Target, HTH araC/xylS-type domain-containing protein from Weeksellaceae: MSSDIFSLQKSETHQKNIRCIRRKLKTNPPIAPVQTLEILPPANPIPDKKIYDEILQKLETFEAELGFTEKGITLKKLSEKLDTNSKYLSQVINEKKNISFSKYIAELRINYITQLMYNDKKILNLTVESLAEKCGIPSRQNFSDLFLEINGIRPTDFIKNEKKNKNITNV

Starting design, a nanobody (VHH) numbered sequentially from its first residue: QVQLQESGGGLVQPGGSLRLSCAASGTDLSVGSQGWYRQAPGKERELVASILYDGRLHYAESVEGRFTISRDNVKNTLYLQMNSLKPEDTAMYYCRDNTKKSWGQGTQVTVSS

Predicted complex (target, then binder):
């Protein structure tokens, strides 16, 4: 009977992080202002409303097609693909999401792979390197660091906890 | 091997309704992202509606409020309900599994008086 209190505290922290991830996955964050009590930052000067809406539509198509899973995405390359300029694209992303372009792409990639790992048992059998490649992050180490930063738990620990929970629910 | 089979297209008068179906095999739609696309004669194929892996929905501005995308995870089938159809909605409609990057063969929708 070795109930190490230190081990129990680590397990409780991991389960808290898993519950936070599940809550994030269920809240459908594209309507983020609905649940926000914080006042949005003052709007930066934005493009004309027609141009803003066109860029936003193209970003929504980019997200829907999982375009963020392609390697080598830069602000310049994406703006050229969307037939706009980098300044407008960056402004729309900053205004809509209040984050930088690189963080926007990182969050899309990590949220995508996290949802797959939560919903699909087969994804949990992939290596961490394969998970990184599947969401468009070429470096296993970068992937692990971003996953930890965004989700509060390392990919390996997330996988262990999800396999344990699913094995219990499969009984 | 992914297979997507569209159905439900046809000829309809302006203001009418159609429901498109896309039955999928070889892929699990519930864990992925899918969309309906259309291609009118002489135009490039465009995204009409999508449902993302996290359940978020996206619609082209030209169809918002008139079209509804949905997914039946038990039947592994994607739907597009099209209401208040206009002549400019005339196109070949395609189902795509954006996770597997696989296309259906398309179903024709013609809106004509």
């Amino acid at each position: 009977m070795s109930s190490d209190i230190f081990s129990l505290q680590k397990s409780e922290t991991h389960q808290k992080n898993i519950r936070c991830i599940r809550r994030k996955l269920k809240t459908n964050p594209p309507i983020a202002p609905v649940q926000t009590l914080e006042i949005l930052p003052p709007a930066n000067p934005i493009p004309d409303k027609k141009i803003y809406d066109e860029i936003l539509q193209k970003l929504e198509t980019f997200e829907a097609e999982l375009g963020f899973t392609e390697k080598g995405i830069t602000l310049k390359k994406l703006s050229e693909k969307l037939d706009t300029n980098s300044k407008y694209l960056s402004q729309v992303i900053n205004e809509k999401k209040n984050i930088s372009f690189s963080k926007y792409i990182a969050e899309l990639r990590i949220n995508y792979i996290t949802q797959l790992m939560y919903n699909d048992k087969k994804i949990l059998n992939l290596t961490v390197e394969s998970l990184a490649e599947k969401c468009g992050i070429p470096s296993r180490q970068n992937f692990s660091d971003l996953f930890l930063e965004i989700n509060g738990i390392r990919p390996t620990d997330f996988i262990k906890n999800e396999k344990k929970n699913k094995n219990i629910t499969n009984v | 091997q992914v297979q997507l089979q569209e159905s439900g297209g046809g000829l309809v008068q302006p203001g009418g309704s159609l429901r498109l179906s896309c039955a999928a095999s070889g892929t699990d739609l519930s864990v992925g992202s899918q969309g309906w696309y259309r291609q009118a004669p002489g135009k490039e194929r465009e995204l009409v509606a999508s449902i993302l892996y996290d359940g978020r929905l996206h619609y082209a501005e030209s169809v918002e409020g008139r079209f509804t995308i949905s997914r039946d995870n038990v039947k592994n089938t994607l739907y597009l309900q099209m209401n208040s159809l206009k002549p400019e909605d005339t196109a070949m409609y395609y189902c795509r599994d954006n996770t597997k990057k696989s296309w259906g063969q398309g179903t024709q929708v013609t809106v004509s008086s």

Every structure and every binding outcome described here is computed; none has been measured.

## Trial 1: serine 50 to tryptophan

Problem: The starting design is the first reference. Position 50 lies in CDR2 of the binder and holds a small, polar serine. What happens when the substitution is serine 50 to tryptophan, a large aromatic residue?

Solution: The variant ranks far lower, and the starting design remains the reference. Binder Ser50 makes only slight contact with the target's Ala64. With Trp50, the prediction gives no reliable placement of the nanobody on the target. A likely reason is size: the indole may be too bulky for a position that serine fills lightly.

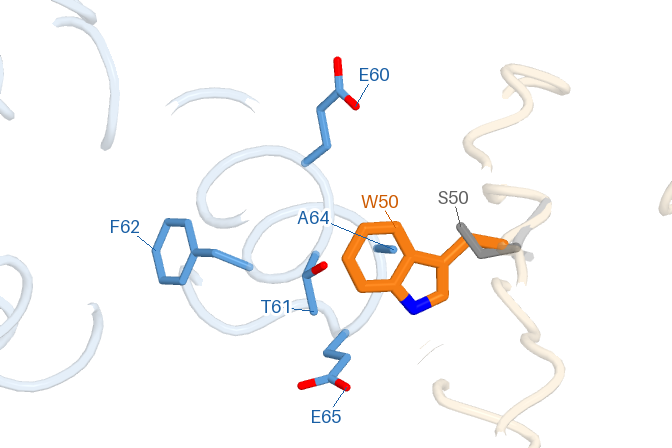
Serine 50 to tryptophan, with the variant laid onto the earlier design's pose, the old side chain gray, the new one orange, and target residues Glu60, Thr61, Phe62, Ala64 and Glu65 blue. Only one of the repeated predictions is pictured each time, with dashes for its possible hydrogen bonds; some don't hold up in repeat predictions, and the text doesn't count them.

## Trial 2: tyrosine 53 to alanine

Problem: Tyrosine 53 is another CDR2 residue of the binder. The substitution is tyrosine 53 to alanine, which cuts the side chain back to a single methyl group. How much does the design depend on the ring?

Solution: It ranks far lower, so the reference does not change. In the reference, Tyr53 lies against Leu66, Tyr112 and Gln115 of the target. Once it is alanine, the model no longer settles on a dependable binding arrangement. The loss of a broad aromatic surface probably explains much of this, since alanine is too small to cover the same three residues.

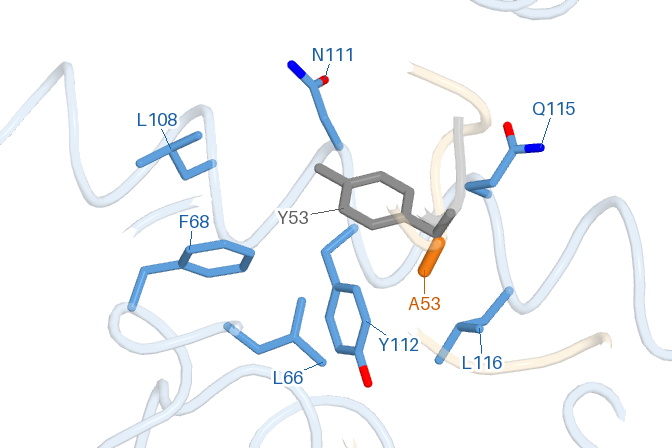
Tyrosine 53 to alanine, shown with target residues Leu66, Phe68, Leu108, Asn111, Tyr112, Gln115 and Leu116.

## Trial 3: serine 50 to leucine

Problem: Position 50 in CDR2 comes up again, now with serine 50 to leucine. Leucine is smaller than tryptophan but still larger than serine, and it is greasy. Does a mid-sized side chain suit this spot?

Solution: This variant also ranks far lower, and the starting design is kept. The light touch of Ser50 on the target's Ala64 gives way to a complex whose geometry cannot be trusted. Leucine and tryptophan are both larger and less polar than serine, so either property could be the obstacle; the two trials do not separate them.

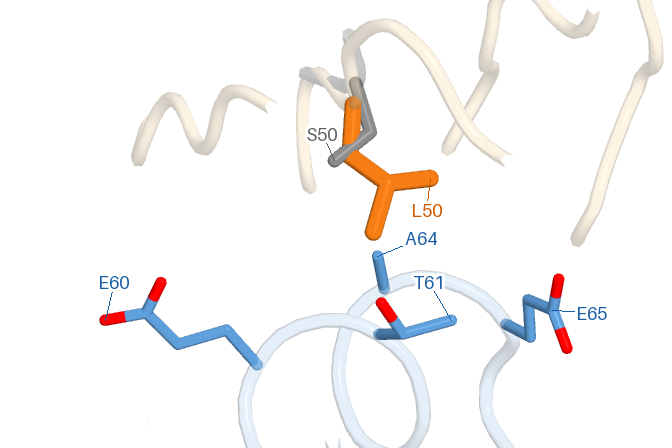
Serine 50 to leucine, with the variant laid onto the earlier design's pose and target residues Glu60, Thr61, Ala64 and Glu65 shown.

## Trial 4: tyrosine 53 to asparagine

Problem: At CDR2 position 53, the substitution is tyrosine 53 to asparagine. Asparagine is polar and can form hydrogen bonds, but it has no ring. Can polarity stand in for aromaticity?

Solution: The substitution ranks far lower, and the reference stands. Tyr53 covers the target's Leu66, Tyr112 and Gln115, whereas Asn53 leaves the predicted complex without a well-defined pose. As with alanine, the missing aromatic ring is the plausible cause, and a polar amide does not appear to make up for it.

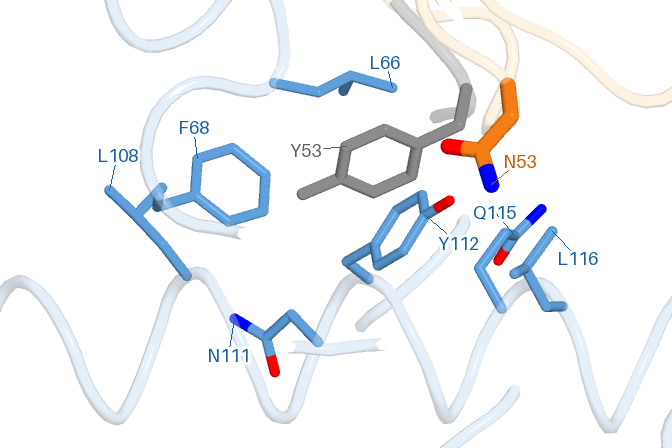
Tyrosine 53 to asparagine, shown with target residues Leu66, Phe68, Leu108, Asn111, Tyr112, Gln115 and Leu116.

## Trial 5: valine 31 to phenylalanine

Problem: Valine 31 sits in CDR1 of the binder. Valine 31 to phenylalanine keeps the side chain hydrophobic but makes it larger and aromatic. Is that a useful trade?

Solution: The variant ranks higher and becomes the new reference. Val31 rests against Asn119 and Asp120 of the target; Phe31 is listed against Asn119 alone. The number of neighbors therefore does not explain the gain. One possibility is that the larger, flat ring makes a fuller contact with Asn119 than valine can.

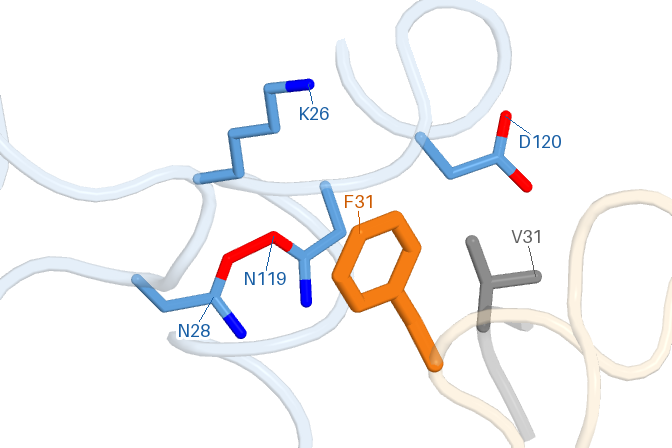
Valine 31 to phenylalanine, shown with target residues Lys26, Asn28, Asn119 and Asp120.

## Trial 6: threonine 99 to glutamate

Problem: The reference now carries Phe31. Threonine 99 is in CDR3, and the substitution is threonine 99 to glutamate, bringing a longer side chain and a negative charge. Does this part of the target accept an acid?

Solution: It ranks higher, and the design with Phe31 and Glu99 is the new reference. Thr99 only grazes the target's Leu66. Glu99 reaches both Leu66 and Tyr112 and forms a hydrogen bond with Tyr112. Elsewhere, the backbone of binder Asp54 gains a hydrogen bond to the target's Asn28. The added length and polarity of glutamate plausibly account for the new contact with Tyr112.

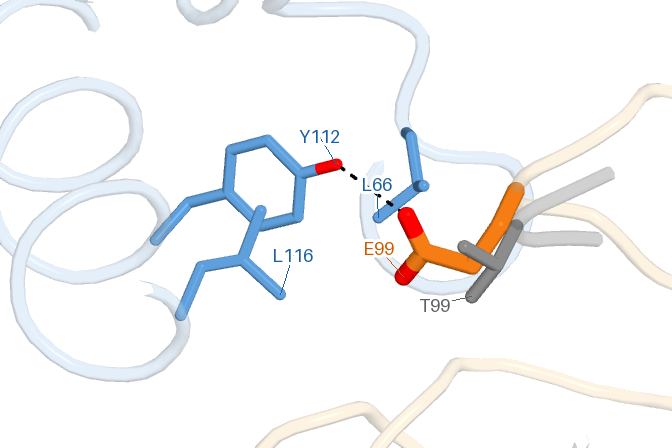
Threonine 99 to glutamate, shown with target residues Leu66, Tyr112 and Leu116.

## Trial 7: glutamate 99 to valine

Problem: With glutamate now at CDR3 position 99, what follows from glutamate 99 to valine, which replaces a charged acid with a compact hydrophobic residue?

Solution: The variant ranks lower, so Glu99 stays in the reference. Glu99 lies along Leu66 and Tyr112 of the target and hydrogen-bonds to Tyr112. Val99 keeps only faint contact with the same pair, and the bond from Asp54's backbone to Asn28 disappears as well. Valine cannot form a side-chain hydrogen bond, which probably contributes to the drop.

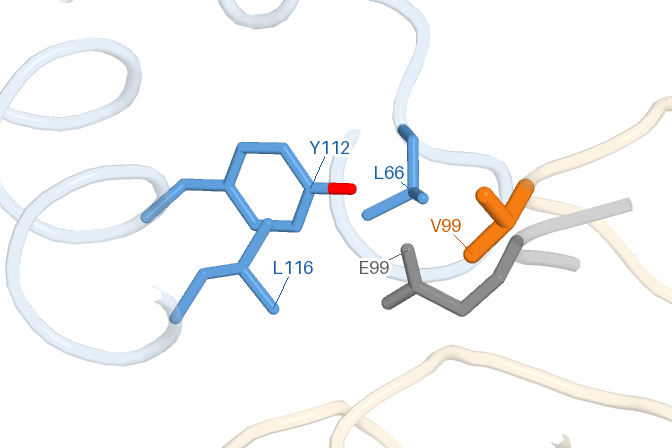
Glutamate 99 to valine, shown with target residues Leu66, Tyr112 and Leu116.

## Trial 8: glutamate 99 to leucine

Problem: Glutamate 99 to leucine tests the same CDR3 position with a longer hydrophobic side chain than valine. Could extra reach compensate for the missing charge?

Solution: It ranks far lower, and the reference is retained. The contacts of Glu99 with the target's Leu66 and Tyr112, including the hydrogen bond to Tyr112, are replaced by a prediction with no convincing docked position. Leucine, like valine, lacks a polar group to pair with Tyr112. Why it falls further than valine is not clear from the contacts.

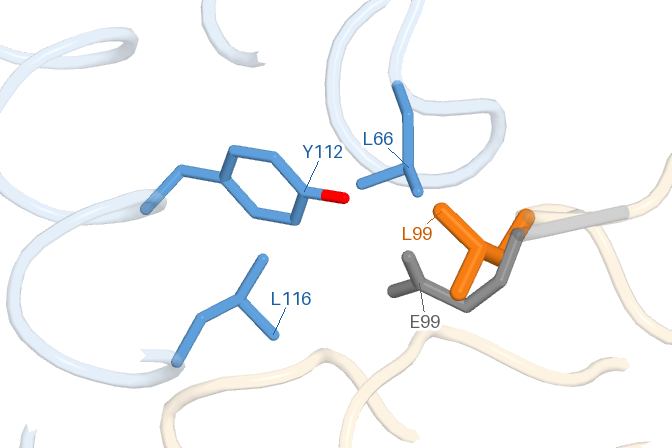
Glutamate 99 to leucine, shown with target residues Leu66, Tyr112 and Leu116.

## Trial 9: leucine 52 to methionine

Problem: Leucine 52 belongs to CDR2. Leucine 52 to methionine exchanges one hydrophobic side chain for another that is longer and more flexible. Does the design notice?

Solution: Hardly: the variant ranks about level with the reference, which is left as it is. Leu52 sits against the target's Ala64, and Met52 touches Glu63 as well as Ala64. The extra neighbor brings no clear predicted benefit. Both residues are hydrophobic, which may be why they are nearly interchangeable here.

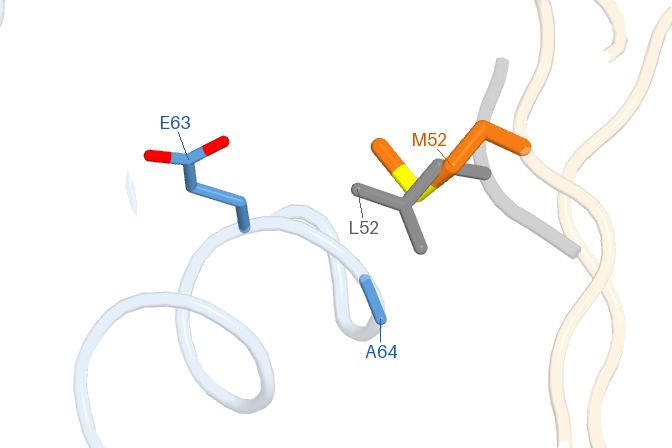
Leucine 52 to methionine, shown with target residues Glu63 and Ala64.

## Trial 10: leucine 52 to isoleucine

Problem: Still in CDR2, leucine 52 to isoleucine keeps the size and greasiness but moves the branch closer to the backbone. Does the shape matter?

Solution: Again the rank is much the same, and Leu52 is kept. Ile52 preserves the contact with the target's Ala64. Two interactions elsewhere vanish: the hydrogen bond from Asp54's backbone to Asn28, and the salt bridge between binder Arg56 and target Glu63. Since the rank holds, neither seems decisive in this setting, and a hydrophobic side chain at 52 seems to be enough.

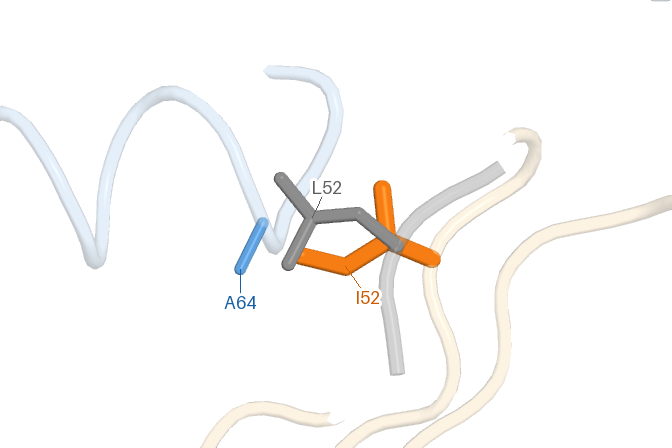
Leucine 52 to isoleucine, shown with target residue Ala64.

## Trial 11: leucine 52 to aspartate

Problem: Leucine 52 to aspartate puts a short, negatively charged side chain at the same CDR2 position. Will it behave like the other replacements?

Solution: No, it ranks far lower, and the reference is unchanged. The contact between Leu52 and the target's Ala64 is lost, and Asp52 finds no lasting partner. The Asp54 backbone bond to Asn28 and the contact of binder His58 with target Glu60 go too. A charge facing nonpolar Ala64 is a likely penalty, all the more so with acidic target residues nearby.

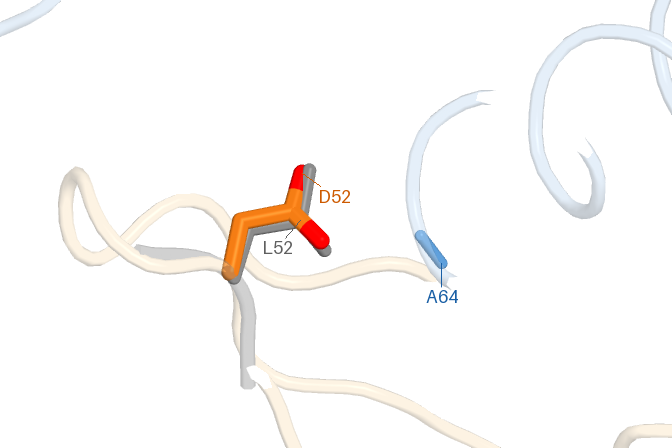
Leucine 52 to aspartate, shown with target residue Ala64.

## Trial 12: tyrosine 53 to arginine

Problem: Tyrosine 53 to arginine returns to CDR2 position 53 with a side chain that is long and positively charged. Is length what this position needs?

Solution: The variant ranks far lower, so Tyr53 remains. In the current reference, Tyr53 covers Leu66, Phe68, Tyr112 and Gln115 of the target. With Arg53, the model offers no firm answer about how the partners sit together. Arginine has the reach but not the aromatic ring, which again points to the ring as the probable requirement.

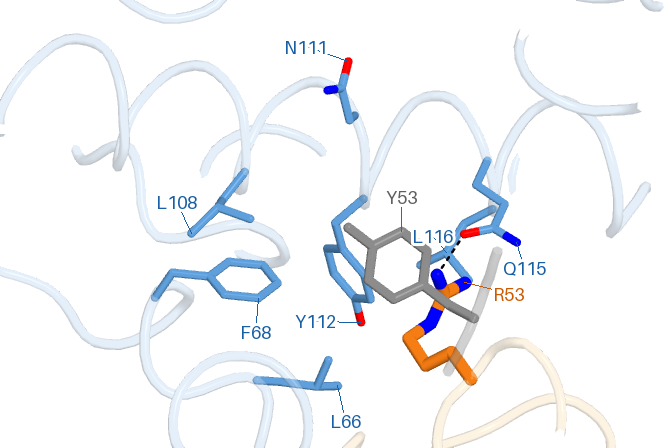
Tyrosine 53 to arginine, shown with target residues Leu66, Phe68, Leu108, Asn111, Tyr112, Gln115 and Leu116.

## Trial 13: phenylalanine 31 to tryptophan

Problem: CDR1 position 31 now holds phenylalanine. Phenylalanine 31 to tryptophan enlarges the aromatic system further. Is a bigger ring a better one?

Solution: The two rank about equally, and Phe31 stays. Phe31 lies against the target's Asn119, while Trp31 meets both Asn119 and Asp120. At the same time, the hydrogen bond from Asp54's backbone to Asn28 is lost. Both side chains are aromatic, so the position may simply accept either ring.

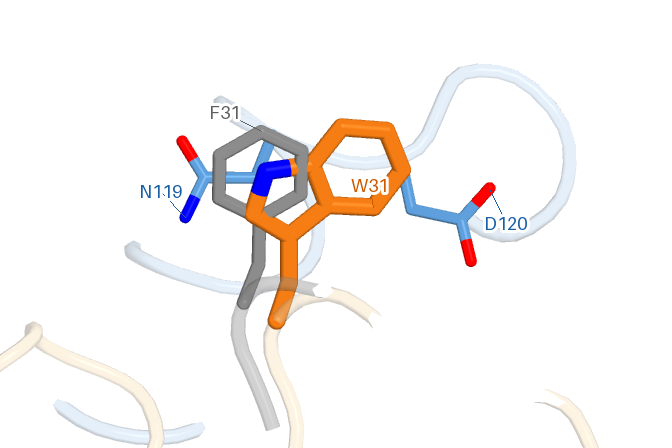
Phenylalanine 31 to tryptophan, shown with target residues Asn119 and Asp120.

## Trial 14: aspartate 54 to lysine

Problem: Aspartate 54 is a CDR2 residue. Aspartate 54 to lysine reverses its charge and lengthens the side chain. Can the loop absorb that?

Solution: It ranks far lower, and Asp54 is kept. In the reference, the residue's backbone hydrogen-bonds to the target's Asn28 and the residue also touches Gln115. For Lys54, the computed complex is too uncertain to assign contacts. The reversed charge or the added bulk could be responsible.

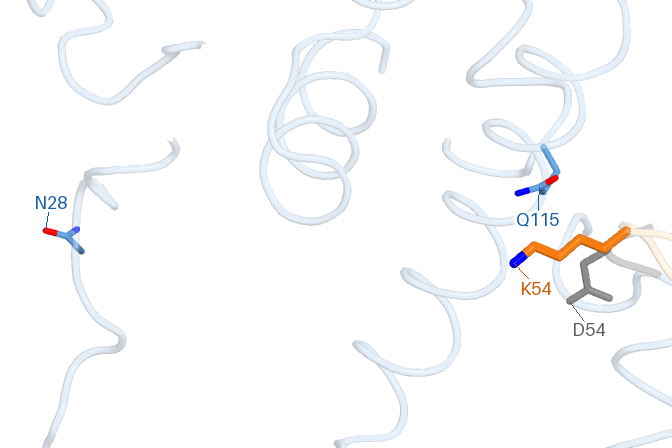
Aspartate 54 to lysine, shown with target residues Asn28 and Gln115.

## Trial 15: aspartate 54 to histidine

Problem: Aspartate 54 to histidine, at the same CDR2 position, removes the acid and adds a ring. Is this a gentler change than lysine?

Solution: The predicted rank says otherwise: it is far lower, and the reference holds. His54 keeps the backbone hydrogen bond to the target's Asn28 and also rests on that residue, but contact with Gln115 is gone. That is a modest change for so large a fall, so the contacts explain it only in part. Histidine, like lysine, lacks aspartate's negative charge and is larger.

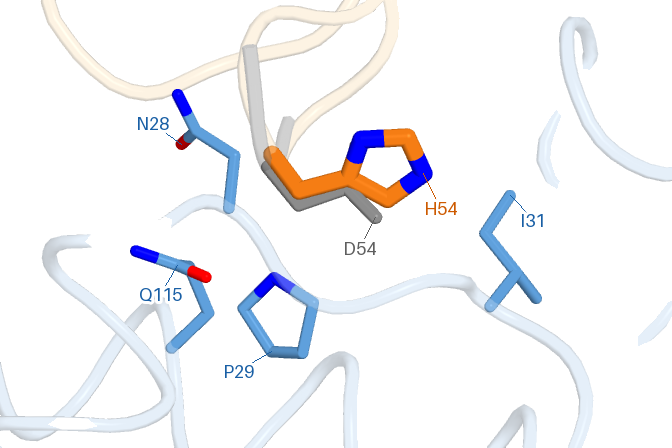
Aspartate 54 to histidine, shown with target residues Asn28, Pro29, Ile31 and Gln115.

## Trial 16: glutamate 99 to alanine

Problem: Glutamate 99 to alanine trims the CDR3 side chain almost completely. What is left without it?

Solution: The variant ranks far lower, and Glu99 is retained. Ala99 just brushes the target's Leu66 and Tyr112, and the hydrogen bond to Tyr112 is gone. The whole pose also shifts, bringing binder Arg56 near the target's Lys97, two positive charges side by side. Loss of glutamate's polar reach is a reasonable explanation, though the shift clouds it.

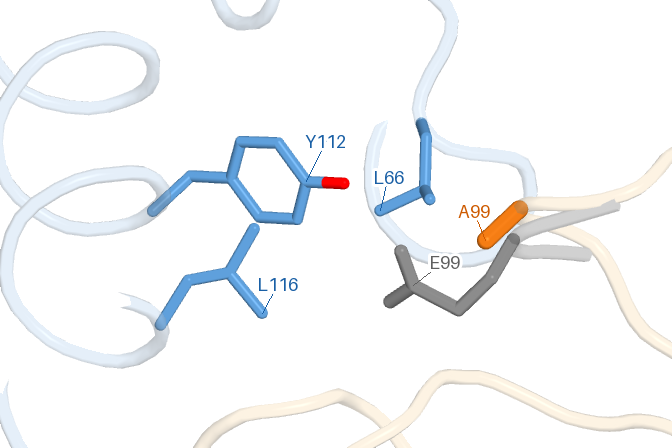
Glutamate 99 to alanine, shown with target residues Leu66, Tyr112 and Leu116.

## Trial 17: serine 33 to threonine

Problem: Serine 33 is in CDR1. Serine 33 to threonine keeps the hydroxyl and adds one methyl group. Can so small a substitution matter?

Solution: It ranks higher, and the design with Phe31, Glu99 and Thr33 becomes the reference. Residue 33 touches the target's Leu66 before and after, so the extra methyl may add a little nonpolar contact there. Other contacts are reshuffled. Binder Asp28 gains a salt bridge with target Lys122, Leu47 meets Glu65, and Ser50's side chain hydrogen-bonds to the backbone of Ala64. In exchange, the Asp54 backbone bond to Asn28, the Arg56 salt bridge with Glu63 and the Asn98 bond to Ala64's backbone are lost. Which of these matters most cannot be told.

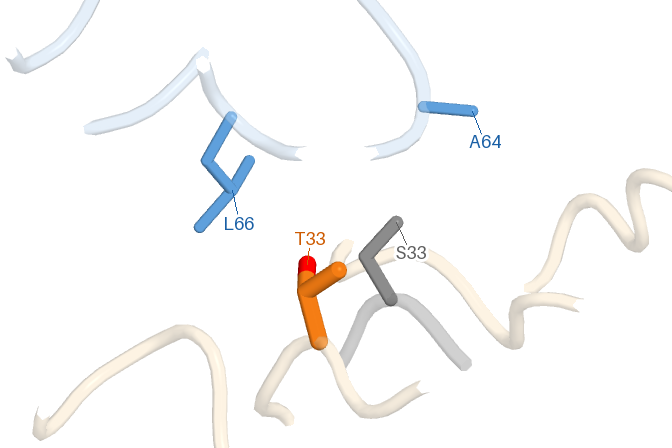
Serine 33 to threonine, shown with target residues Ala64 and Leu66.

## Trial 18: tyrosine 53 to threonine

Problem: Against this newer reference, tyrosine 53 to threonine places a small, branched, partly polar residue in CDR2. Does position 53 tolerate it now?

Solution: It ranks far lower, and the reference is unchanged. Tyr53 lies on the target's Leu66, Tyr112 and Gln115; Thr53 touches Tyr112, Gln115 and Leu116 but not Leu66. The Asp28 salt bridge with Lys122, the Leu47 contact with Glu65 and the Ser50 bond to Ala64's backbone all go, while Asn98 regains its bond to Ala64's backbone. The smaller, non-aromatic side chain probably holds this surface less well.

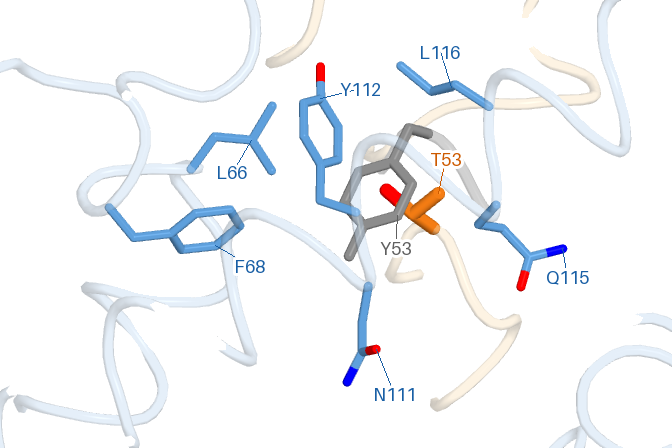
Tyrosine 53 to threonine, shown with target residues Leu66, Phe68, Asn111, Tyr112, Gln115 and Leu116.

## The overall best and what this target wants

The best design overall is the one from trial 17, which combines valine 31 to phenylalanine, threonine 99 to glutamate and serine 33 to threonine. It ranks far higher than the starting design, and its predicted interface is confident.

Final design: QVQLQESGGGLVQPGGSLRLSCAASGTDLSFGTQGWYRQAPGKERELVASILYDGRLHYAESVEGRFTISRDNVKNTLYLQMNSLKPEDTAMYYCRDNEKKSWGQGTQVTVSS

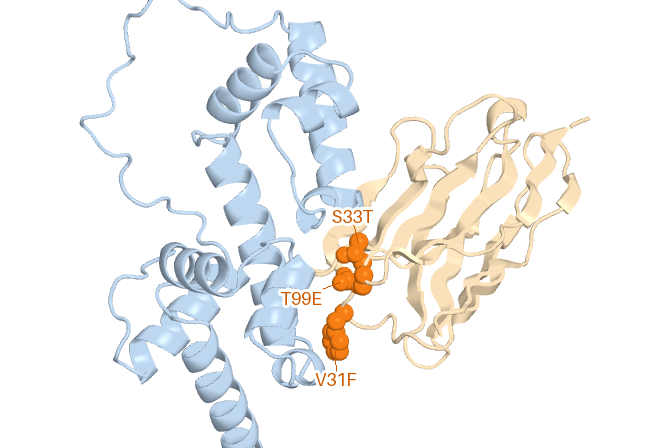
The whole final complex, with the target pale blue, the binder pale orange, and the side chains that differ from the start shown as orange spheres.

The predictions favor a binder that meets the target's Leu66, Tyr112 and Gln115 with an aromatic residue at position 53. Tyrosine is the only residue tried there that holds up; alanine, asparagine, arginine and threonine all rank far lower. Beside it, position 99 favors glutamate, which hydrogen-bonds to Tyr112 and, in the final model, also forms a salt bridge with Lys134. Valine, leucine and alanine are best avoided there.

Position 52, against Ala64, wants a hydrophobic side chain: leucine, methionine and isoleucine rank alike, while aspartate ranks far lower. Position 50 favors small, polar serine over tryptophan or leucine, and in the final model its side chain bonds to Ala64's backbone. Position 54 favors aspartate over lysine or histidine, for reasons the contacts only partly show.

In CDR1, position 31 favors an aromatic residue near Asn119, with phenylalanine and tryptophan about equal. Position 33 favors threonine over serine beside Leu66, although the accompanying changes leave the cause open. Untested positions may help too: in the final model, Asp28 pairs with Lys122 and Lys101 with Glu70, which suggests matching charges at the rim of the interface.